The target was an OmpA family protein from Weeksellaceae, possibly a single domain of it. The site considered here comprised a helix face and the neighbouring strands and loops, where hydrophobic side chains lay among lysines and arginines.

Target sequence: IKGMNSAKQYLVIGATDTRGSASYNKKLSQRRADAVVKYLVNKGVSTSMLVAEGRGKNDLKYPECDPATKCPEWKNEANRRVYFSEK

The binder was a 90-residue minibinder that initially had no reliable placement on the target.

Starting sequence: GKIFEITVSDGTSFKSKSDYKKLFKKFKRAVDGDDDEDDDEIDKEFEEFWKDFEEVVSDDEEISLEDFLALFAADLFFNGYNFTFNLNLN

The two are predicted to dock like this:
């Protein structure tokens, strides 16, 4: 695995904008992070290297965008993301 | 430690496999830097990616642009690419 260090764990973090309920967004973002982990495991990444974390609408890049109607769509789009972080 | 992030600025609706195929090919050419790559090989790569994508996304849930980009970013990360990518599809 070229871009990964087997001695470390990686967080796969899903985040949403503020549209919808907190529970819906938590579930959606967790599903997305889980899908990424499943994909990588199918490619041969060890399950011990990956932790999926859905943060729902609690990880806003632009926190002023609650509700989403306060912001131009490019900010809401930036809040909808998946990213990797080393533990 | 953030090492890879992808976001989308998108004013368009992606509703079909064909739309996602065009996006996939655009990214692959940009990432690989090989404009001479055989379209048949890229098409095969997309079909393999799409099959894997469908297996990890439930049939009962909407397939979204964010879902597509998340798995594509995972594929790039698996292959050793480490960069922040923002795509504007206006």
């Amino acid at each position: 695995i070229k871009g990964m260090n087997s001695a470390k764990q990686y967080l796969v973090i899903g985040a949403t904008d503020t549209r919808g309920s907190a529970s819906y967004n938590k579930k959606l973002s967790q599903r997305r992070a889980d899908a990424v982990v499943k994909y990588l495991v199918n490619k041969g990444v060890s399950t011990s290297m990956l932790v999926a974390e859905g943060r729902g609408k609690n990880d806003l890049k632009y926190p002023e965008c609650d509700p989403a109607t306060k912001c131009p769509e490019w900010k809401n789009e930036a809040n909808r993301r998946v990213y990797f972080s080393e533990k | 430690g953030k090492i890879f992030e992808i976001t989308v600025s998108d004013g368009t609706s992606f509703k079909s496999k064909s739309d996602y195929k065009k996006l996939f090919k655009k990214f692959k050419r940009a990432v690989d830097g090989d404009d001479d790559e055989d379209d048949d090989e890229i098409d095969k790569e997309f079909e393999e990616f799409w099959k894997d994508f469908e297996e990890v996304v439930s049939d009962d849930e909407e397939i979204s642009l964010e879902d597509f980009l998340a798995l594509f970013a995972a594929d790039l990360f698996f292959n050793g690419y480490n960069f922040t990518f923002n795509l504007n599809l206006n």

However plausible they seem, the structures and binding effects below were all computed, not measured. Each variant was made from the incumbent, the best design up to that point, and compared with it.

## Variant 1: S9E, E62K, D67P and F78E

Together, S9E and E62K in the binder's loops and D67P and F78E in helix 3 were predicted to bind worse. Neither design had a dependable pose, so contacts could not explain the result, although proline generally disrupts helices. The starting design remained the incumbent.

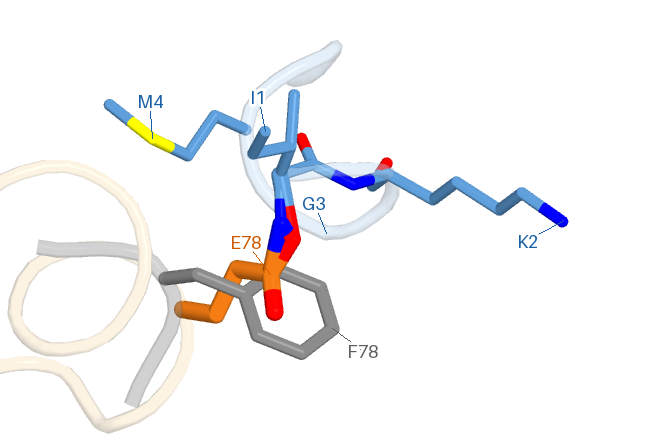
F78E is shown near target Ile1, Lys2, Gly3 and Met4, with the old binder overlaid on the new pose, the old side chain gray, the new one orange and target residues blue. In every panel, a dashed line is a polar contact in that particular model; the text follows the consensus of the predictions, so the two can differ.

## Variant 2: F53A and E66D

With F53A in helix 2 and E66D in helix 3, the design was predicted to bind far better. A defined pose emerged, in which binder Asp66 formed salt bridges with target Arg32 and Arg80, while binder Ala53 only grazed target Tyr39. The shorter acid may have suited the arginines, or removing the phenyl ring may have let the helices settle; neither substitution was tested alone. Both were carried forward.

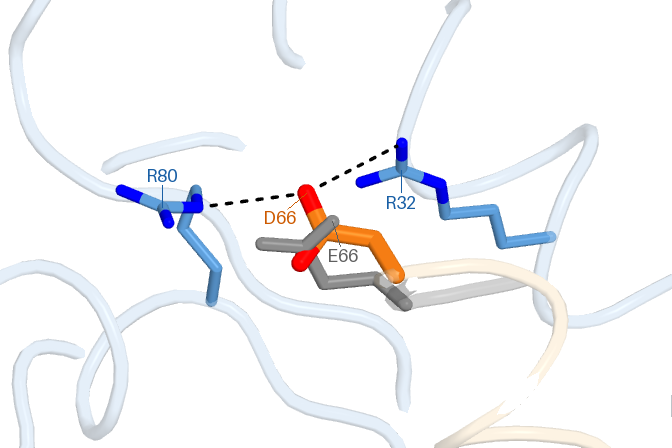
E66D is shown with target Arg32 and Arg80.

## Variant 3: V56I

V56I, in helix 2, was predicted to destabilize the complex greatly. Binder Val56 had rested against target Lys38 and Tyr39, but with isoleucine the binder could no longer be placed reliably. The extra carbon may have been awkward in this design, though no specific clash could be identified. Valine stayed.

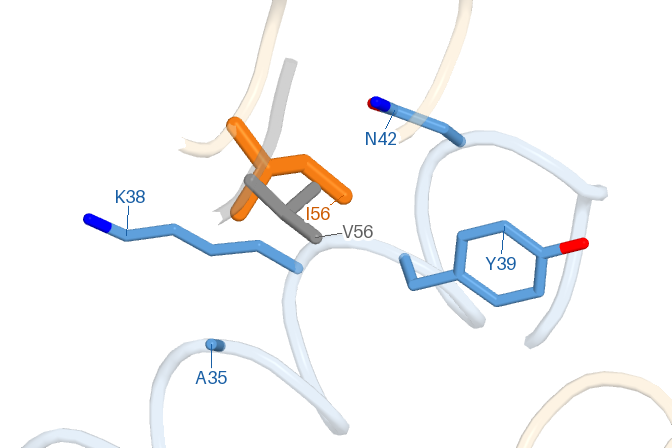
V56I is shown beside target Ala35, Lys38, Tyr39 and Asn42.

## Variant 4: D75F and L89A

Combining D75F in helix 3 with the loop substitution L89A left predicted binding about the same. Binder Asp75 had packed against target Tyr39 and hydrogen-bonded to it, whereas phenylalanine hardly reached it. Binder Leu71 shifted from target Val36 to Ala35, and position 89 had no lasting contact in either form. Neither substitution was kept.

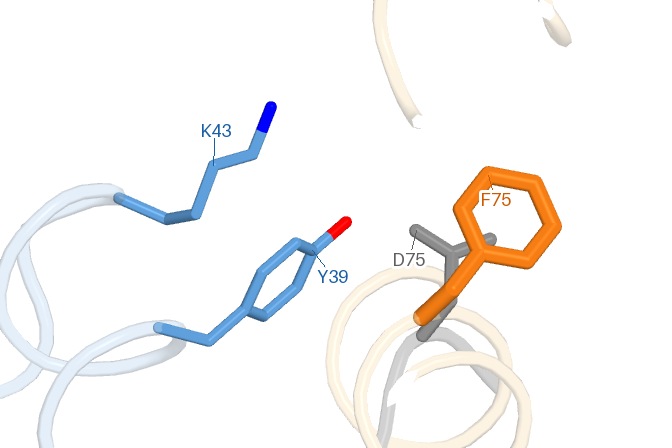
D75F is shown with target Tyr39 and Lys43.

## Variant 5: D75L

D75L alone was predicted to bind about as well as the incumbent. Leucine still lay against target Tyr39 but could not supply the hydrogen bond. Elsewhere, binder Phe4 gained a backbone hydrogen bond with target Phe84, and binder Asp67 lost a salt bridge with target Arg31. Both replacements of Asp75 suggested that its hydrogen bond was dispensable, but the incumbent stood.

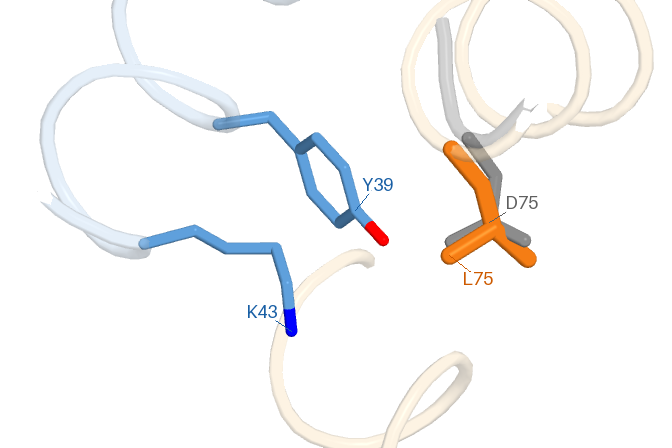
D75L is shown with target Tyr39 and Lys43.

## Variant 6: V56E, S64K, A74V and F77K

Much weaker binding was predicted for V56E, S64K, A74V and F77K together, and the defined pose disappeared. Binder Val56 had contacted target Lys38 and Tyr39, while loop residue Ser64 had only brushed target Arg32. In binder helix 3, Ala74 had met target Tyr39 and Leu40, and Phe77 had met target Tyr10, Leu40 and Phe84. Putting charges into such nonpolar contacts was plausibly costly, but no single cause was isolated. All were discarded.

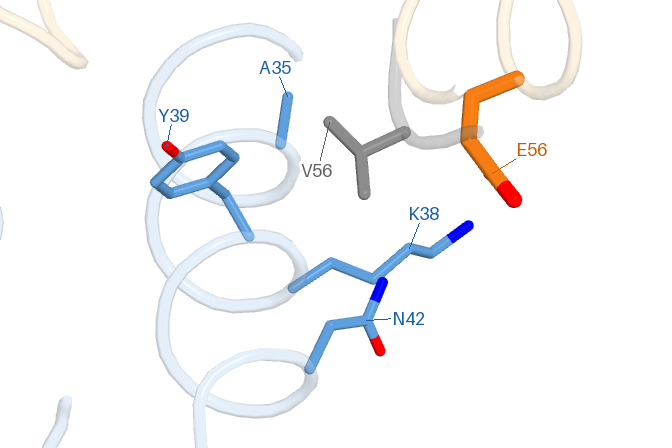
V56E is shown near target Ala35, Lys38, Tyr39 and Asn42, with the variant overlaid on the earlier pose.

## Variant 7: D10G

The loop substitution D10G was predicted to stabilize the complex. Binder Asp10 had scarcely touched target Glu77; afterwards, the backbones of binder Gly10 and Gly11 both hydrogen-bonded to it. Binder Thr7 also gained a hydrogen bond to target Lys61, and Phe4 a backbone bond with target Phe84. Glycine probably removed repulsion between two acids and let the loop bend closer. This variant became the incumbent.

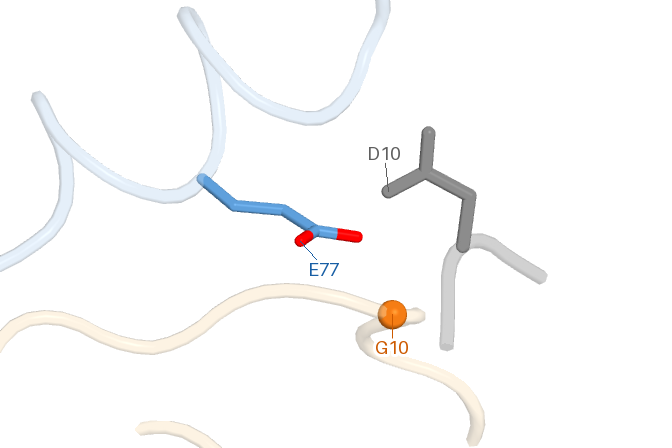
D10G is shown with target Glu77, with the old binder overlaid on the new pose.

## Variant 8: I3A

With I3A in strand 1, the binder was predicted to bind more weakly. Isoleucine had lightly touched target Tyr83 and Phe84, while alanine grazed only Phe84. Such faint contacts explained little, though isoleucine's greater preference for strands may have mattered. Ile3 was retained.

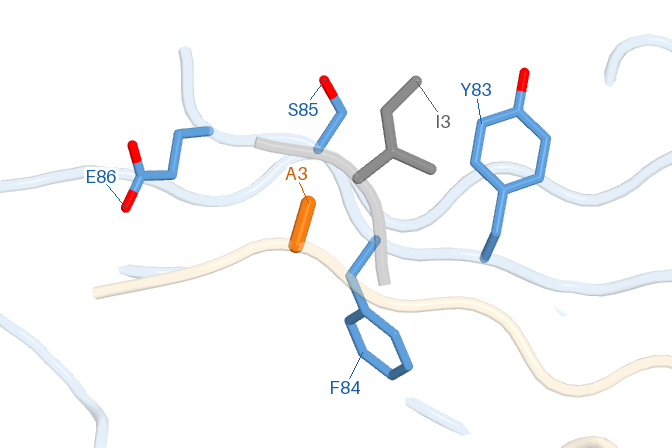
I3A is shown alongside target Tyr83, Phe84, Ser85 and Glu86.

## Variant 9: G11R and F78D

The pair G11R and F78D was predicted to bind far worse. In the binder's loop, Arg11 lost glycine's backbone bond to target Glu77. In helix 3, Phe78 had covered target Ile1, Leu40, Lys43 and Val45, but aspartate reached only Lys43. A small acid seemed ill suited to that largely hydrophobic patch, although either substitution could have contributed. Both were dropped.

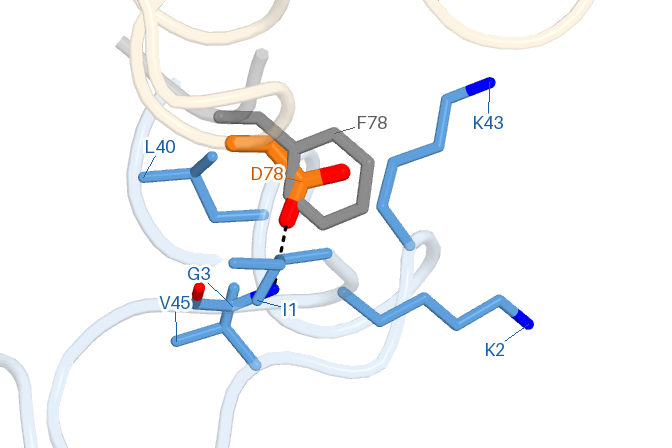
F78D is shown with target residues including Ile1, Leu40, Lys43 and Val45.

## Variant 10: T7S

Weaker binding was predicted for T7S in strand 1. Binder Thr7 had hydrogen-bonded to target Lys61, whereas serine merely skimmed Lys61 and Ala78. Since both residues carry a hydroxyl, threonine's methyl group may have helped orient the side chain or steady the strand. Threonine stayed.

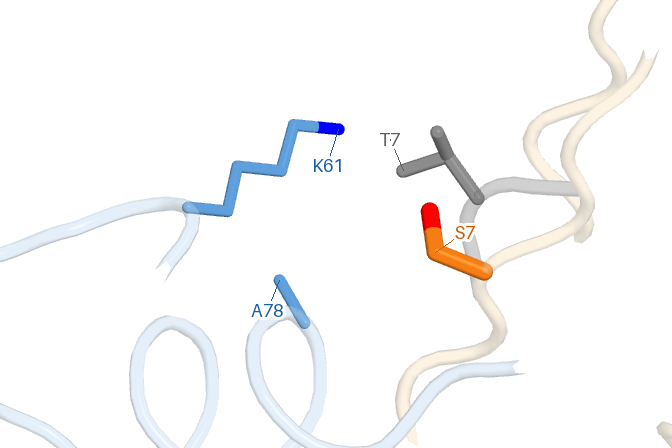
T7S is shown with target Lys61 and Ala78.

## Variant 11: D52N and V56I

D52N and V56I, both in helix 2, were predicted to destabilize the complex. Neutral Asn52 still touched target Tyr39 but lost the salt bridge to target Lys43. This time Ile56 preserved valine's contacts with target Ala35, Lys38 and Tyr39, so isoleucine could be accommodated. Binder Thr7, Gly10 and Gly11 also lost their hydrogen bonds to the target, leaving the cause uncertain. The incumbent was unchanged.

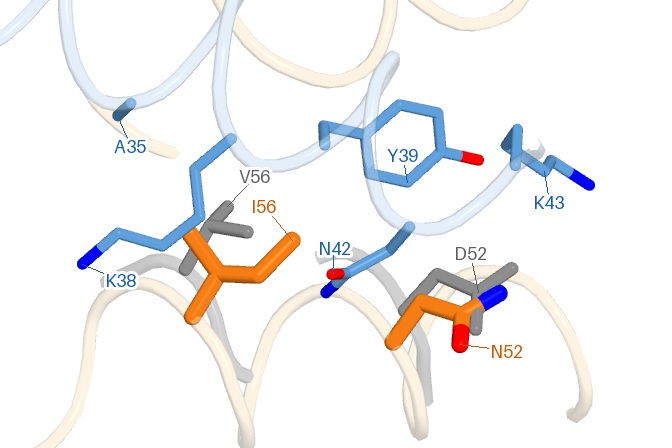
V56I and D52N are shown against target Ala35, Lys38, Tyr39, Asn42 and Lys43.

## Variant 12: D52E and A74T

The variant carrying D52E and A74T was predicted to bind much more weakly. Binder Glu52 preserved the contact with target Tyr39 and the bridge to Lys43, while Thr74 kept target Val36 and Leu40 but lost Tyr39. Binder Ile6 and Val8 gained backbone bonds with target Val82 and Arg80, and Glu5 met target Arg81, but binder Thr7, Gly10 and Gly11 lost their hydrogen bonds. This mixed exchange did not clearly explain so large a decline. Neither substitution was kept.

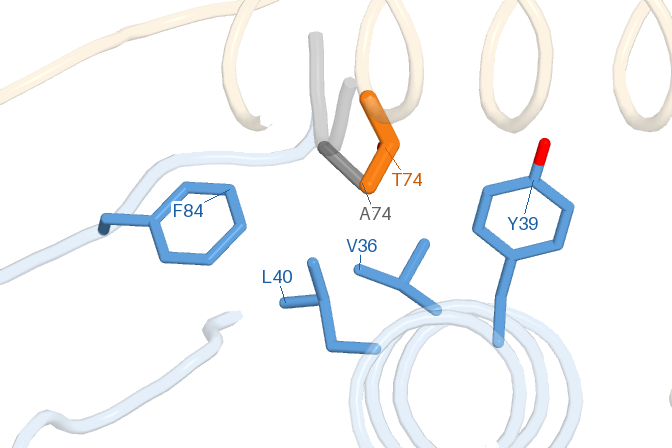
A74T is shown among target Val36, Tyr39, Leu40 and Phe84.

## Variant 13: K2V, F4L, I6V and V8L

K2V, F4L, I6V and V8L, in and around strand 1, gave a design predicted to bind more tightly. Binder Val2 exchanged lysine's contacts with target Glu86 for packing against Tyr83, and Leu4 preserved both the packing and the backbone bond with target Phe84. Binder Val6 paired with the backbone of target Val82, where isoleucine had made no steady contact. Whereas binder Val8 had only grazed target Glu77, Leu8 lay against target Arg32, Arg80 and Arg81 and hydrogen-bonded to Arg80 through its backbone.

Binder Ile3, Glu5 and Ser9 gained contacts too, while Thr7, Gly10 and Gly11 lost their hydrogen bonds. Longer strand pairing, supported by side-chain packing, plausibly outweighed those losses. All four substitutions entered the incumbent as a set.

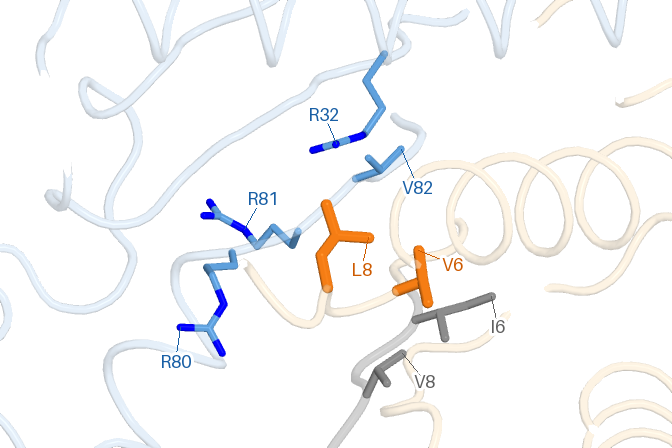
V8L and I6V are shown with target Arg32, Arg80, Arg81 and Val82, with the old binder overlaid on the new pose.

## Variant 14: A74M

On its own, A74M was predicted to bind worse. Binder Ala74 had sat against target Tyr39 and Leu40; methionine reached Val36, Leu40 and Phe84 instead. Meanwhile, binder Leu4 lost its packing with target Phe84, and Phe77 lost target Tyr10 and Leu40. The longer side chain apparently made its contacts at its neighbours' expense, and alanine was retained.

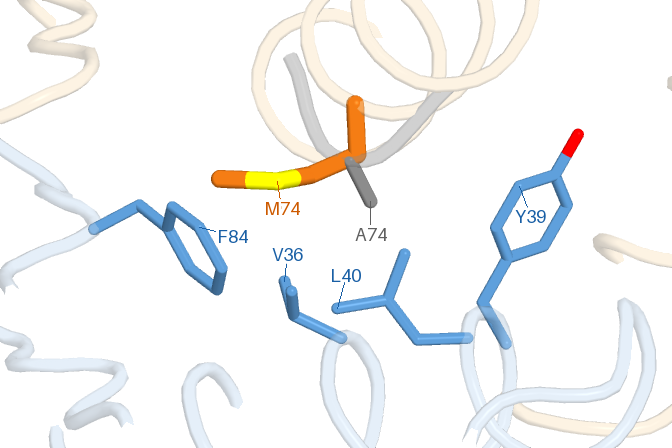
A74M is shown among target Val36, Tyr39, Leu40 and Phe84.

## Variant 15: L71I and A74L

L71I with A74L, both in helix 3, was predicted to destabilize the complex severely. Binder Ile71 kept target Tyr39 but lost Val36, which Leu74 now touched in place of Tyr39 and Leu40. Binder Ile3 and Leu4 lost packing, and Asp75 lost a salt bridge to target Lys43. New contacts from binder Glu61 to target Arg31 and Phe78 to target Met4 did not compensate. Bulk at position 74 was again a possible cause, and the pair was dropped.

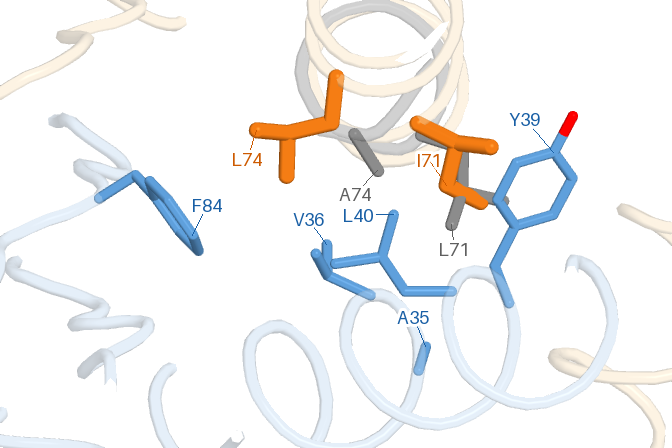
A74L and L71I are shown with target Ala35, Val36, Tyr39, Leu40 and Phe84.

## Variant 16: L4I, L8Y, F49Y and A74S

Far worse binding was predicted for the combination of L4I, L8Y, F49Y and A74S. Binder Ile4, Ser74 and, in helix 2, Tyr49 kept their predecessors' partners. Tyr8 added target Val82 but lost a hydrogen bond to target Arg80, as did binder Ser9. Binder Ile3 lost target Ser85, while binder Thr7 and Asp66 gained packing. These shifts explained the large effect poorly, though burying new hydroxyl groups may have been costly. The incumbent stood.

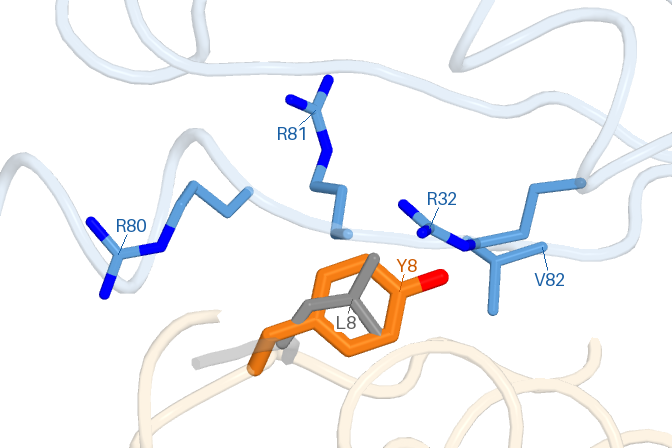
L8Y is shown with target Arg32, Arg80, Arg81 and Val82.

## Variant 17: G1A and A70D

With G1A at its N terminus and A70D in helix 3, the binder was predicted to bind more weakly. Ala1 preserved the backbone bonds to target Ser85 and Glu86. Asp70 turned alanine's packing against target Arg32 into a salt bridge and touched Val82, and binder Asp66 gained contacts with target Arg32 and Arg80. However, binder Glu5 and Leu8 lost packing, and Val6 lost its backbone bond with target Val82. The added salt bridges seemed not to repay the disturbed strand, and neither substitution was kept.

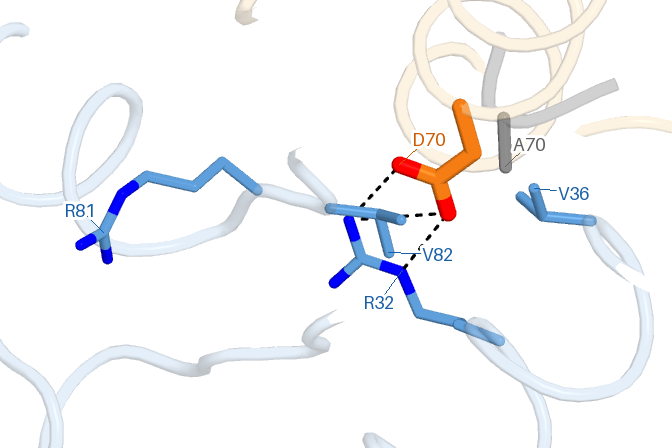
A70D is shown with target Arg32, Val36, Arg81 and Val82.

## Variant 18: L8D and F77M

L8D together with F77M was predicted to bind far more weakly. Binder Asp8 kept its backbone pairing with target Arg80 and added a salt bridge, but surrendered leucine's packing against the arginines. Binder Met77 kept target Tyr10 and Phe84 and exchanged Leu40 for Met4. Binder Thr7 and Asp66 gained contacts, while Ile3, Ser9 and Asp75 lost some. Charge pairing apparently could not replace nonpolar packing, although the substitutions were not separated. Both were discarded.

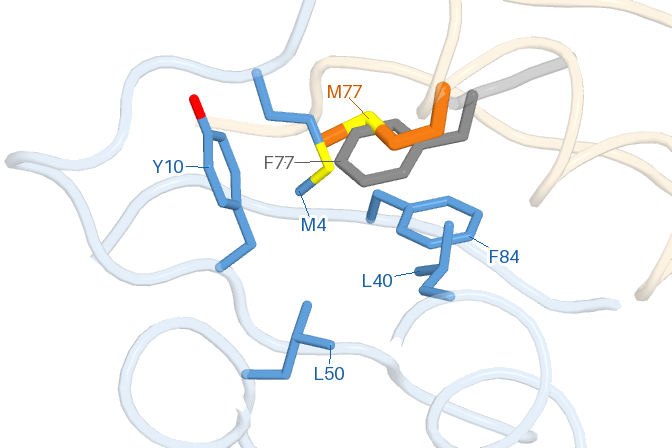
F77M is shown among target Met4, Tyr10, Leu40, Leu50 and Phe84.

## The resulting design

The best design was variant 13, which carried K2V, F4L, I6V, V8L, D10G, F53A and E66D. It had a confidently modelled interface and was predicted to bind far better than the starting design.

Final sequence: GVILEVTLSGGTSFKSKSDYKKLFKKFKRAVDGDDDEDDDEIDKEFEEFWKDAEEVVSDDEEISLDDFLALFAADLFFNGYNFTFNLNLN

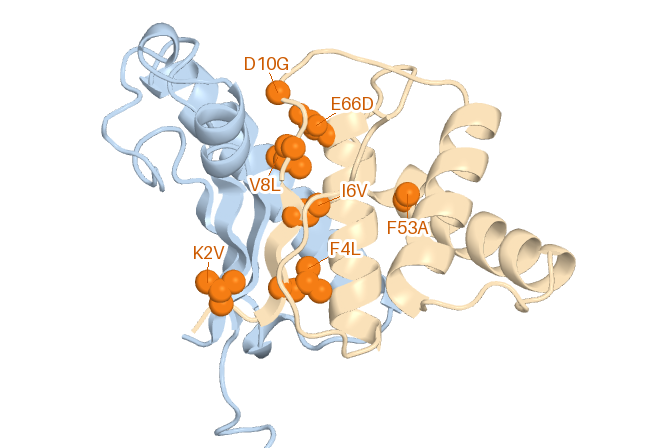
The final complex is shown with the target pale blue, the binder pale orange and side chains that differ from the start as orange spheres.

## What the predictions favored

The predictions favored a binder strand paired with the target backbone from Arg80 to Glu86. Aliphatic residues at binder positions 2, 4, 6 and 8 served well as a group, with Leu8 lying against the target's arginines. Single substitutions supported isoleucine over alanine at position 3, threonine over serine at 7, and glycine over aspartate at 10.

Against the target helix, the favored binder surrounded Tyr39 with nonpolar Phe49, Val56, Leu71 and a small Ala74. Its aromatic Phe77 and Phe78 covered the hydrophobic patch around target Leu40. Acids complemented the nearby positive charges: binder Glu5 met target Lys61 and Arg81, Asp67 met target Arg32, and Asp52 and Asp75 met target Lys43, although position 75 had tolerated hydrophobic replacements in an earlier design.

The predictions argued against enlarging binder Ala74 or Val56. They also disfavored variants that put charge at binder packing positions 8, 56, 70, 77 or 78, though that evidence came only from combined substitutions. New salt bridges brought no net predicted benefit where strand pairing or nonpolar packing was lost along with them.